# Mutations at the interface between an antibody Fv and a HAD hydrolase-like protein

Target, a HAD hydrolase-like protein from Staphylococcus pseudintermedius: MSVASDAYFIGDHFDNDILGAMQVGWKAIWYNRRNRPQTDMTKQPTKTVMTEKALFEAIQNIIESA

Starting Fv: VH: QVQLLQSGAELVRPGASVTLSCKASGYTFTDYHIHWVKQTPVRGLDWIGAFDPETGQTASNQKVKGRAILTADKSSSTAYMELRSLTSEDSAVYYCTRFDGLIGFGVWGTGTTVTVSS VL: DVLMTQTPLSLPVSLGGQASISCRSSQSLLSKYGNNELEWYLQKPGQSPKLLIYKASNRFSGVPDRFSGSGSGTDFTLKISRVETEDLGVYYCFQTYKEPATFGGGTKLEIK

Structure prediction before any mutation:
């Protein structure tokens, strides 16, 4: 058995990538470097990161949690 | 233990403004949106708006648009809602709540009672 | 705005009995991914609301299995079997399909 962990998706398109992943139960990190507006604030990624440094740190946190 | 601690009761006059605070603890503040919900005996629960501490983006219900200003202070992990031009219709209990995109509002604040009285 | 209509407004039940609460939306809450963006909350007297059910039928952590949600599209039901005193309060349905998010008007569950 693999160690149980949550599946993560990382993407930069909110409506197609992030929402789609979360609808099937994946956690999702939105790389929103341009601070693109959400069209509906009642939908939320698991985490939003806006810089490459923050993205790297988020990935490292996932690896350390596995 | 994830907690949202709200400021104490407010008694204000019509036409004034009030600022409510919501201090978060037990989690990374910028990882979740904070939503605000109004409660009155007549109307029950009403969604006011949302704030994303990571991006600074906001949305608000048309019913309070322009009067509700949602902000936060990342250094203190505190969300704020300022309500301007108060009327008796704004007398309510106001909750902050943490939104989880997979499940919804799993963590609620303790509520702040605002009374608008002349 | 999506209108959420709950019935009944007040629901007296006997302890140990069964309760059924209806929520209807003015438009479908079924997403293109097959999930209904409908939640149920309970507010007990003197407390903040608490999440019971998400995506129409999934129980939140710690919610007893005597609570069950069902329905799809525009018609949703919360059922409570073997009602206990800690179940008393006001139940709200809530949609996150379309901004602004909206609550139903509430259903007060009470004894008798």
């Amino acid at each position: 058995m693999s160690v149980a962990s949550d599946a993560y998706f990382i993407g930069d398109h909110f409506d197609n990538d992030i929402l789609g992943a979360m609808q099937v139960g994946w956690k999702a990190i939105w790389y929103n470097r341009r601070n693109r507006p959400q069209t509906d604030m009642t939908k939320q990624p698991t985490k939003t990161v806006m810089t490459e440094k923050a993205l790297f740190e988020a990935i490292q946190n996932i690896i350390e949690s596995a | 233990q994830v907690q949202l601690l709200q400021s104490g009761a407010e008694l204000v006059r019509p036409g004034a403004s009030v600022t409510l605070s919501c201090k978060a603890s037990g989690y990374t503040f910028t990882d979740y949106h904070i939503h605000w919900v109004k409660q009155t005996p007549v109307r029950g629960l009403d969604w006011i708006g949302a704030f994303d501490p990571e991006t600074g983006q906001t949305a608000s219900n048309q019913k309070v648009k322009g009067r509700a200003i949602l902000t936060a202070d990342k250094s203190s992990s505190t969300a704020y809602m300022e309500l301007r031009s108060l009327t008796s219709e704004d007398s309510a209990v106001y909750y902050c709540t943490r939104f989880d995109g997979l499940i919804g509002f799993g963590v609620w604040g303790t509520g702040t009672t605002v009374t608008v009285s002349s | 705005d999506v209108l959420m209509t709950q019935t009944p407004l007040s629901l007296p039940v006997s302890l140990g009995g069964q309760a059924s609460i209806s929520c209807r939306s003015s438009q479908s809450l079924l997403s293109k991914y097959g999930n209904n963006e409908l939640e149920w909350y309970l507010q007990k007297p003197g407390q903040s609301p608490k999440l019971l059910i998400y995506k129409a039928s999934n129980r939140f952590s710690g919610v007893p299995d005597r609570f069950s949600g069902s329905g799809s599209g525009t018609d949703f039901t919360l059922k409570i079997s073997r009602v206990e005193t800690e179940d008393l309060g006001v139940y709200y349905c809530f949609q996150t399909y379309k901004e602004p998010a909206t609550f139903g008007g509430g259903t007060k569950l009470e004894i008798k």

The site comprised a helical patch (Leu19, Gly20, Met22, Gln23) with nearby Asp15, loop residues between Asn32 and Thr46, and the adjoining Lys47, Thr48 and Met50. Antibody residues are marked VH or VL and numbered sequentially along each chain; unmarked residues belong to the target. All structures and effects on binding were computed predictions, not measurements.

## The VH loops and CDR-L3

Step 1 introduced VH His33Tyr in CDR-H1 and VL Thr96Leu in CDR-L3, and predicted binding was weaker than for the starting Fv. Neither design could be placed reliably on the target, so contacts offered no explanation.

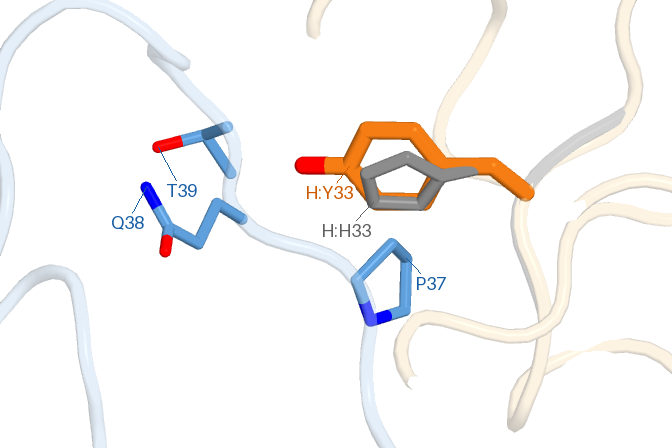
VH His33Tyr near Pro37, Gln38 and Thr39, with the old binder overlaid on the new pose (old side chain gray, new orange, target residues blue). These views use one predicted model apiece and draw its polar contacts as dashes; the text counts only contacts that most of the models share.

Step 2 combined VH Tyr32Phe in CDR-H1 with VH Phe99Thr in CDR-H3 and strengthened predicted binding, becoming the running best. A credible complex emerged, with VH Phe32 against Gln44 and VH Thr99 grazing Thr42 and Gln44. Removing bulk may have let the target loop approach, although neither mutation was tested alone.

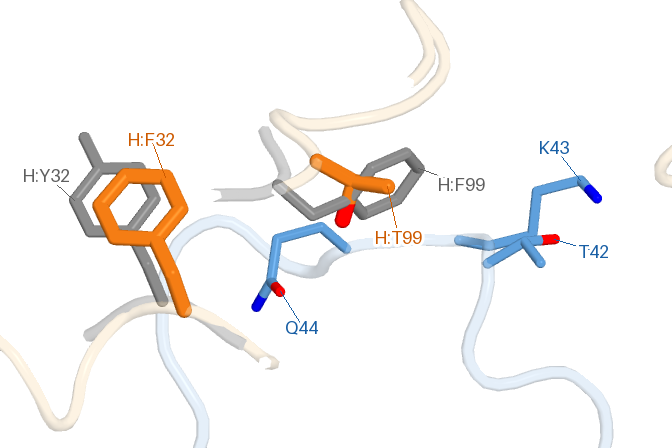
VH Phe99Thr and VH Tyr32Phe beside Thr42, Lys43 and Gln44.

In step 3, VH Asp31Tyr and VH Leu102Asn made predicted binding much weaker. VH Asp31 had formed a salt bridge with Lys47, while VH Leu102 in CDR-H3 had nestled against Met22, Gln23 and Lys43. The mutant could not be positioned reliably, perhaps because it lost both a complementary charge and a hydrophobic contact.

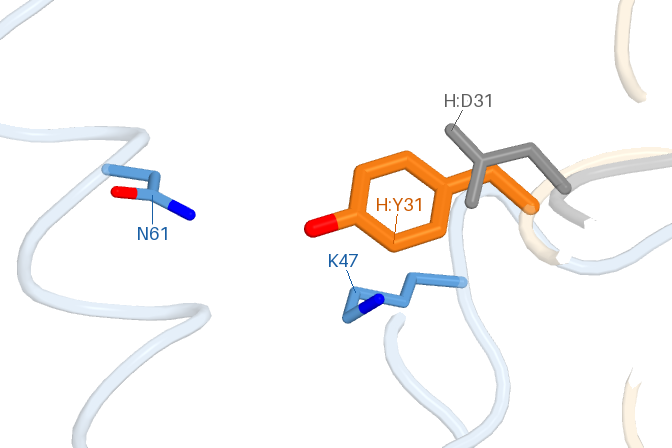
VH Asp31Tyr with Lys47 and Asn61.

Step 4, VH Phe32Ile, gave stronger predicted binding and was carried forward. Isoleucine lay against Gln44 as phenylalanine had, and neighbouring VH His33 gained a hydrogen bond to Gln44. The benefit may therefore have come from an adjustment of CDR-H1.

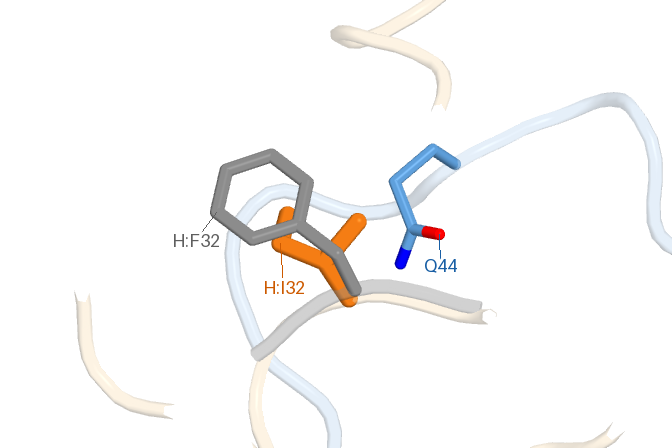
VH Phe32Ile beside Gln44.

## CDR-L1 and CDR-H2

Step 5 paired VH Phe51Gln in CDR-H2 with VL Tyr33Asn in CDR-L1; predicted binding was far weaker. Either residue at VH 51 only brushed Met41. VL Tyr33 had covered Leu19, Gly20 and Gln23 and hydrogen-bonded to the Asp15 backbone, whereas the shorter asparagine reached only Gln23. The backbone bond from VH Gly101 to Gln44 and the salt bridge from VL Glu37 to Lys43 also disappeared.

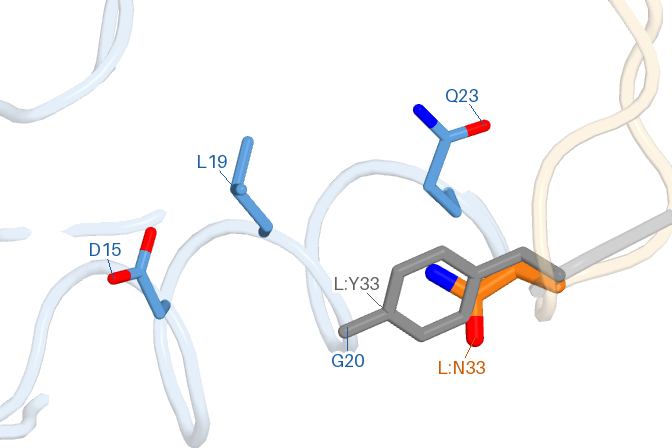
VL Tyr33Asn with Asp15, Leu19, Gly20 and Gln23.

With VL Glu37Tyr, step 6 weakened predicted binding. Tyrosine hydrogen-bonded to Gln23, leaned on Lys43 and removed a negative charge near Asp40. These changes apparently did not repay the loss of the Lys43 salt bridge and of the contact between VL Tyr33 and Leu19.

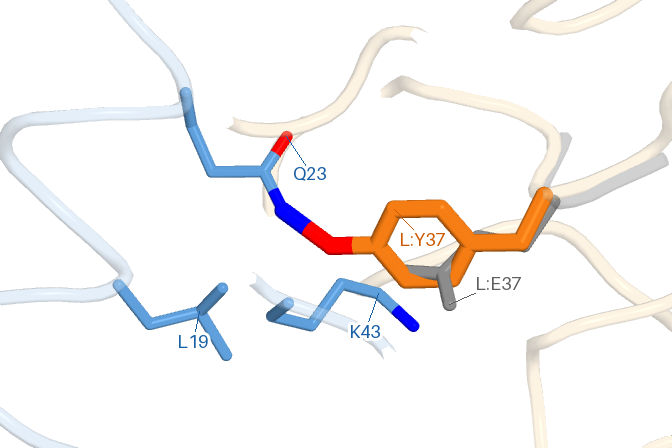
VL Glu37Tyr near Leu19, Gln23 and Lys43.

Step 7 tested VH Ile32Tyr with VH Thr55Pro, and predicted binding became much weaker. The new residues still met Gln44 and Met50, respectively, but VH Glu54 lost contact with Thr48. Proline may have distorted CDR-H2, though the contacts hardly explained so large an effect.

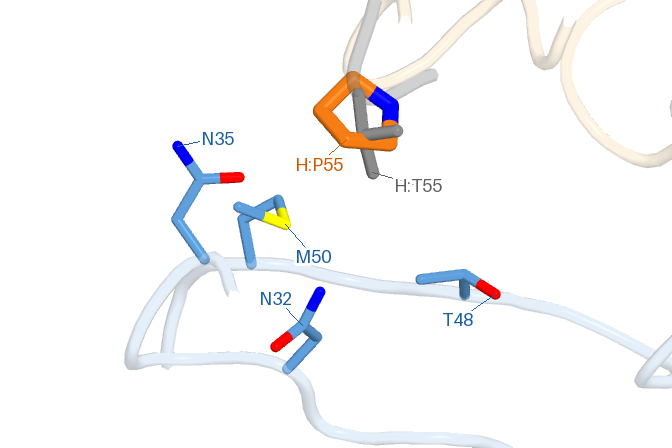
VH Thr55Pro among Asn32, Asn35, Thr48 and Met50.

## CDR-H3, CDR-H2 and the VL loops

VH Gly101Ser, in step 8, greatly weakened predicted binding. Glycine had made a backbone-to-backbone hydrogen bond with Gln44; serine merely skimmed Met22 and Gln44. VH His35 also lost its bond to the Met41 backbone, and VL Glu37 its salt bridge. This position probably needed the small size or backbone freedom of glycine.

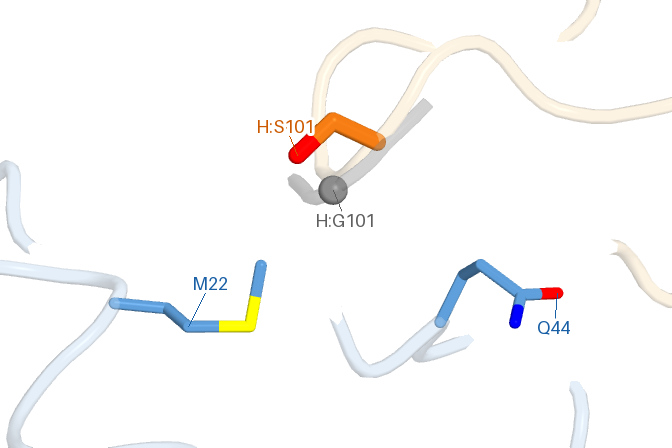
VH Gly101Ser beside Met22 and Gln44.

Step 9 brought VH Leu102Val and VL Tyr33His together, with far weaker predicted binding. Valine retained Met22 and Lys43 but fell short of Gln23, and histidine lost Gly20 and the Asp15 backbone bond. Poorer coverage of the helical patch seemingly outweighed gains that included a salt bridge from VL Lys32 to Asp15.

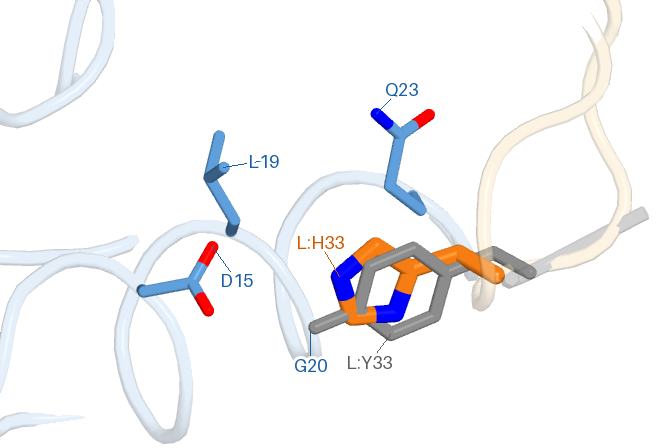
VL Tyr33His with Asp15, Leu19, Gly20 and Gln23.

After VH Phe51Ile and VL Glu37Arg in step 10, predicted binding was much weaker. No dependable complex was obtained. Arginine put a positive charge where glutamate had paired with Lys43, so repulsion was plausible, but an effect of replacing VH Phe51, at the fringe of Met41, could not be excluded.

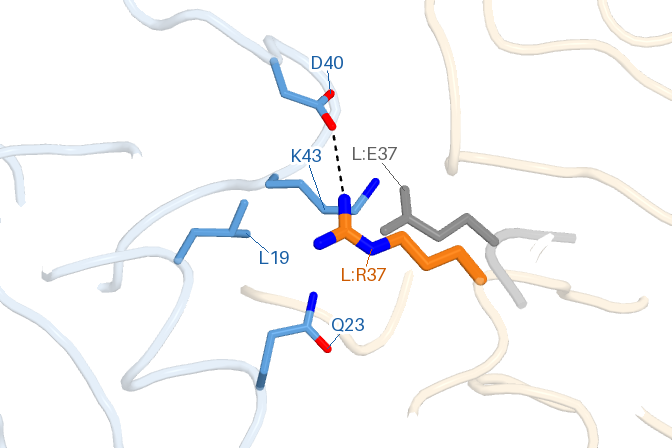
VL Glu37Arg near Leu19, Gln23, Asp40 and Lys43.

Step 11, VL Tyr33Arg with VL Glu99Leu, yielded weaker predicted binding. Arginine preserved the Asp15 backbone bond and the Gln23 contact but left Leu19 and Gly20. In CDR-L3, leucine removed a like charge near Asp40 but gave up a hydrogen bond to the Met41 backbone. New bonds from CDR-H2 to Asn35 evidently did not compensate.

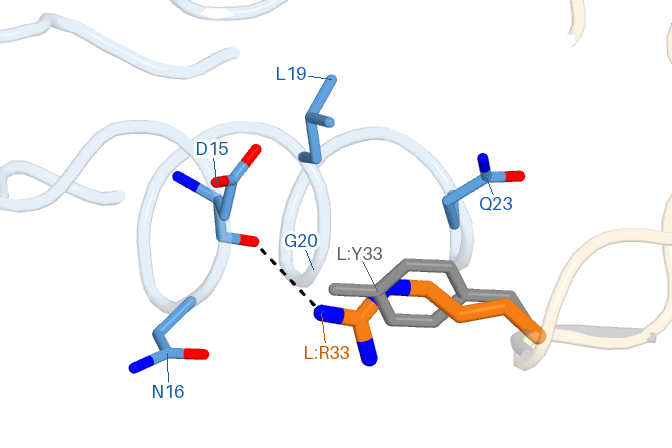
VL Tyr33Arg with Asp15, Asn16, Leu19, Gly20 and Gln23.

## Around the target loop and helical patch

In step 12, VH His33Leu and VH Asp52Ser weakened predicted binding. Leucine still touched Met41 and bonded to Gln44 through its backbone, but could not reproduce histidine's side-chain hydrogen bonds to Gln44 and the Met41 backbone. VH 52 stayed marginal to Met41, suggesting that the lost polar contacts mattered more.

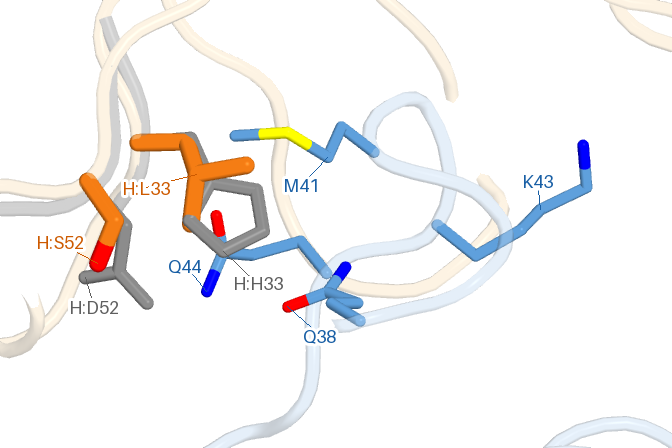
VH His33Leu and VH Asp52Ser near Gln38, Met41, Lys43 and Gln44.

Step 13 made the single mutation VH Asp31Ser, and predicted binding was weaker. The backbone bond to Gln44 survived while the Lys47 salt bridge did not, which pointed to the negative charge as the useful feature.

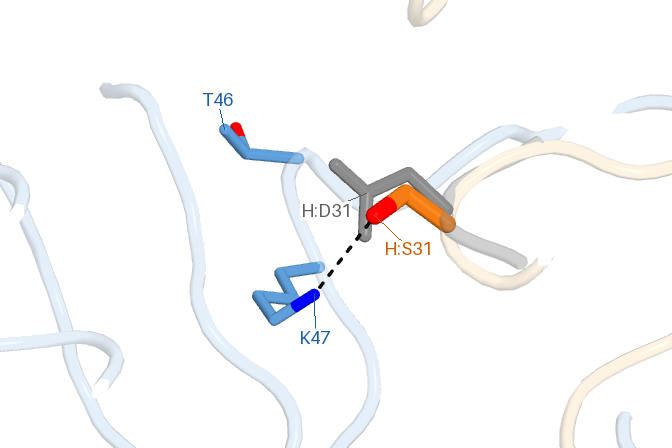
VH Asp31Ser beside Thr46 and Lys47.

VH Ala50Ile and VH Leu102Tyr, in step 14, left predicted binding far weaker. Alanine had rested against Met41, and leucine against Met22, Gln23 and Lys43. The mutant's placement was uncertain, possibly because one or both larger side chains crowded the interface.

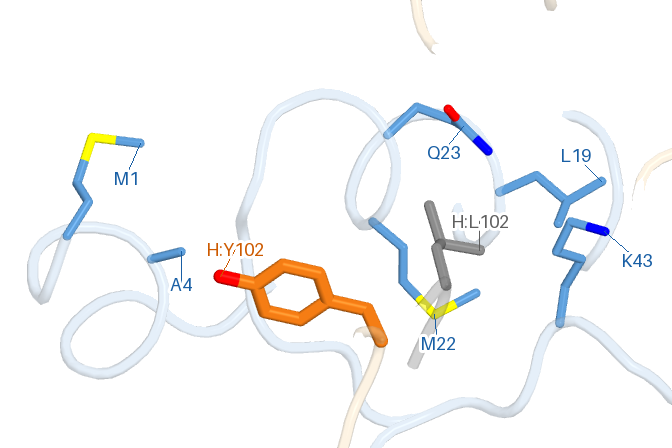
VH Leu102Tyr with target residues including Leu19, Met22, Gln23 and Lys43.

Step 15, VH Thr99Trp, produced weaker predicted binding. Tryptophan engaged Thr42 and Gln44 more fully and hydrogen-bonded to the Thr42 backbone. However, VL Tyr33 lost Leu19, and VH Gln57 exchanged packing against Gln38 and Met41 for bonds to Asn35 and Arg36. The large ring may have improved local contact at the expense of overall fit.

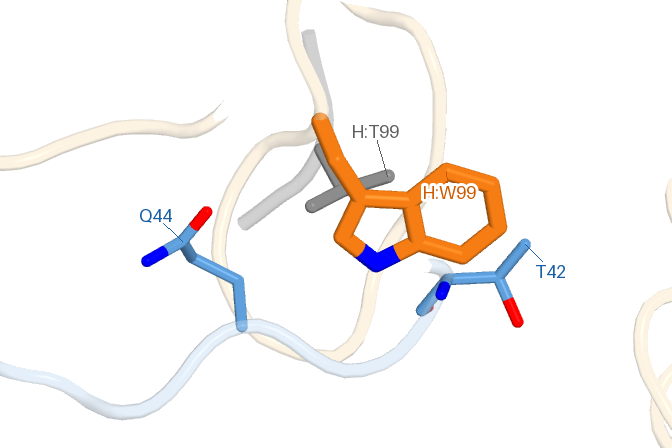
VH Thr99Trp beside Thr42 and Gln44.

Step 16 combined VH Ile32Phe with VH His33Asn; predicted binding was stronger, and this design became the running best. VH 32 stayed against Gln44. Asparagine kept the bond to the Met41 backbone and its own backbone bond to Gln44, trading histidine's other contacts for a hydrogen bond to Gln38. CDR-H2 gained bonds to Asn35 and Arg36. Only VH Asn33 distinguished this design from that of step 2, which supported crediting the asparagine.

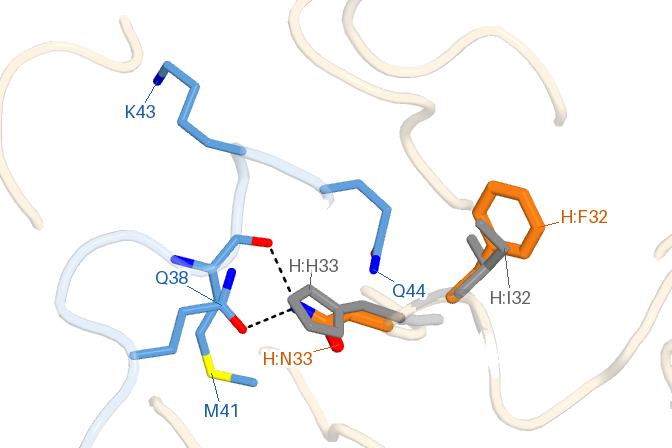
VH His33Asn and VH Ile32Phe near Gln38, Met41, Lys43 and Gln44.

In step 17, VH His35Phe and VL Tyr33Ile sharply weakened predicted binding. VH His35 had contacted Met41 and Thr42, and VL Tyr33 the helical patch. Neither replacement side chain could supply the former hydrogen bonds to the Met41 and Asp15 backbones, which may explain why no reliable complex emerged.

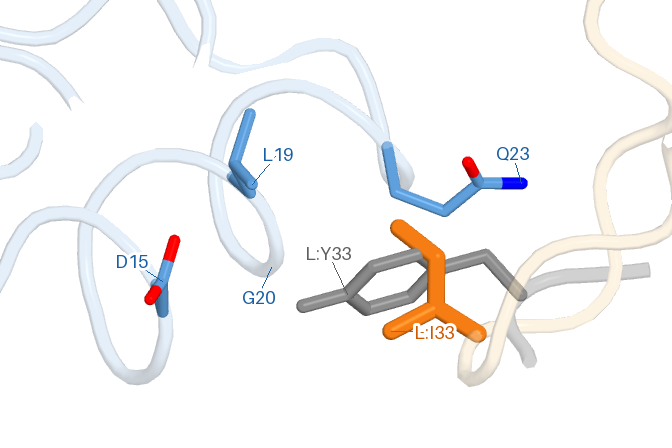
VL Tyr33Ile with Asp15, Leu19, Gly20 and Gln23.

## The whole interface

The best design came from step 16 and carried VH Tyr32Phe, VH His33Asn and VH Phe99Thr. Its interface was modelled with confidence, and its predicted binding was far stronger than that of the starting Fv.

Final Fv: VH: QVQLLQSGAELVRPGASVTLSCKASGYTFTDFNIHWVKQTPVRGLDWIGAFDPETGQTASNQKVKGRAILTADKSSSTAYMELRSLTSEDSAVYYCTRTDGLIGFGVWGTGTTVTVSS VL: DVLMTQTPLSLPVSLGGQASISCRSSQSLLSKYGNNELEWYLQKPGQSPKLLIYKASNRFSGVPDRFSGSGSGTDFTLKISRVETEDLGVYYCFQTYKEPATFGGGTKLEIK

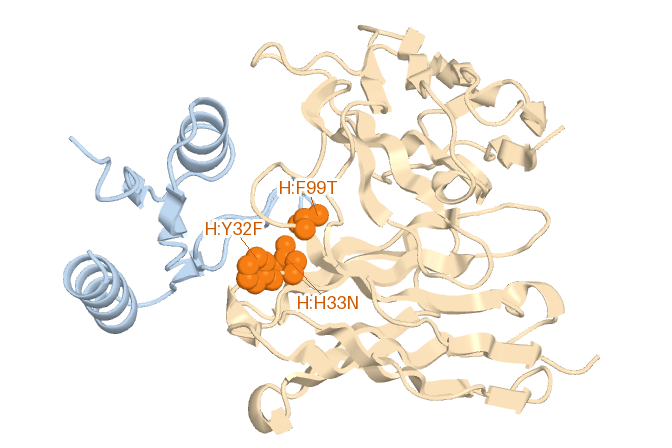
The final complex, with the target pale blue, the binder pale orange and side chains that differ from the start as orange spheres.

Along the target loop from Gln38 to Gln44, the predictions favored compact hydrogen-bonding residues: asparagine at VH 33, histidine at VH 35, threonine at VH 99 and glycine at VH 101, with nonpolar phenylalanine or isoleucine at VH 32. They also favored acidic residues at VH 31 and VL 37, opposite Lys47 and Lys43. Over the helical patch they preferred VH Leu102 and VL Tyr33, although these, like VH His35, were only mutated alongside other positions.

The changes to avoid, on these predictions, were removing either salt bridge, giving VH 101 a side chain and placing a large ring at VH 99. Paired mutations also argued, less directly, against reduced coverage of the helix, added bulk at VH 50 or VH 102, and proline at VH 55.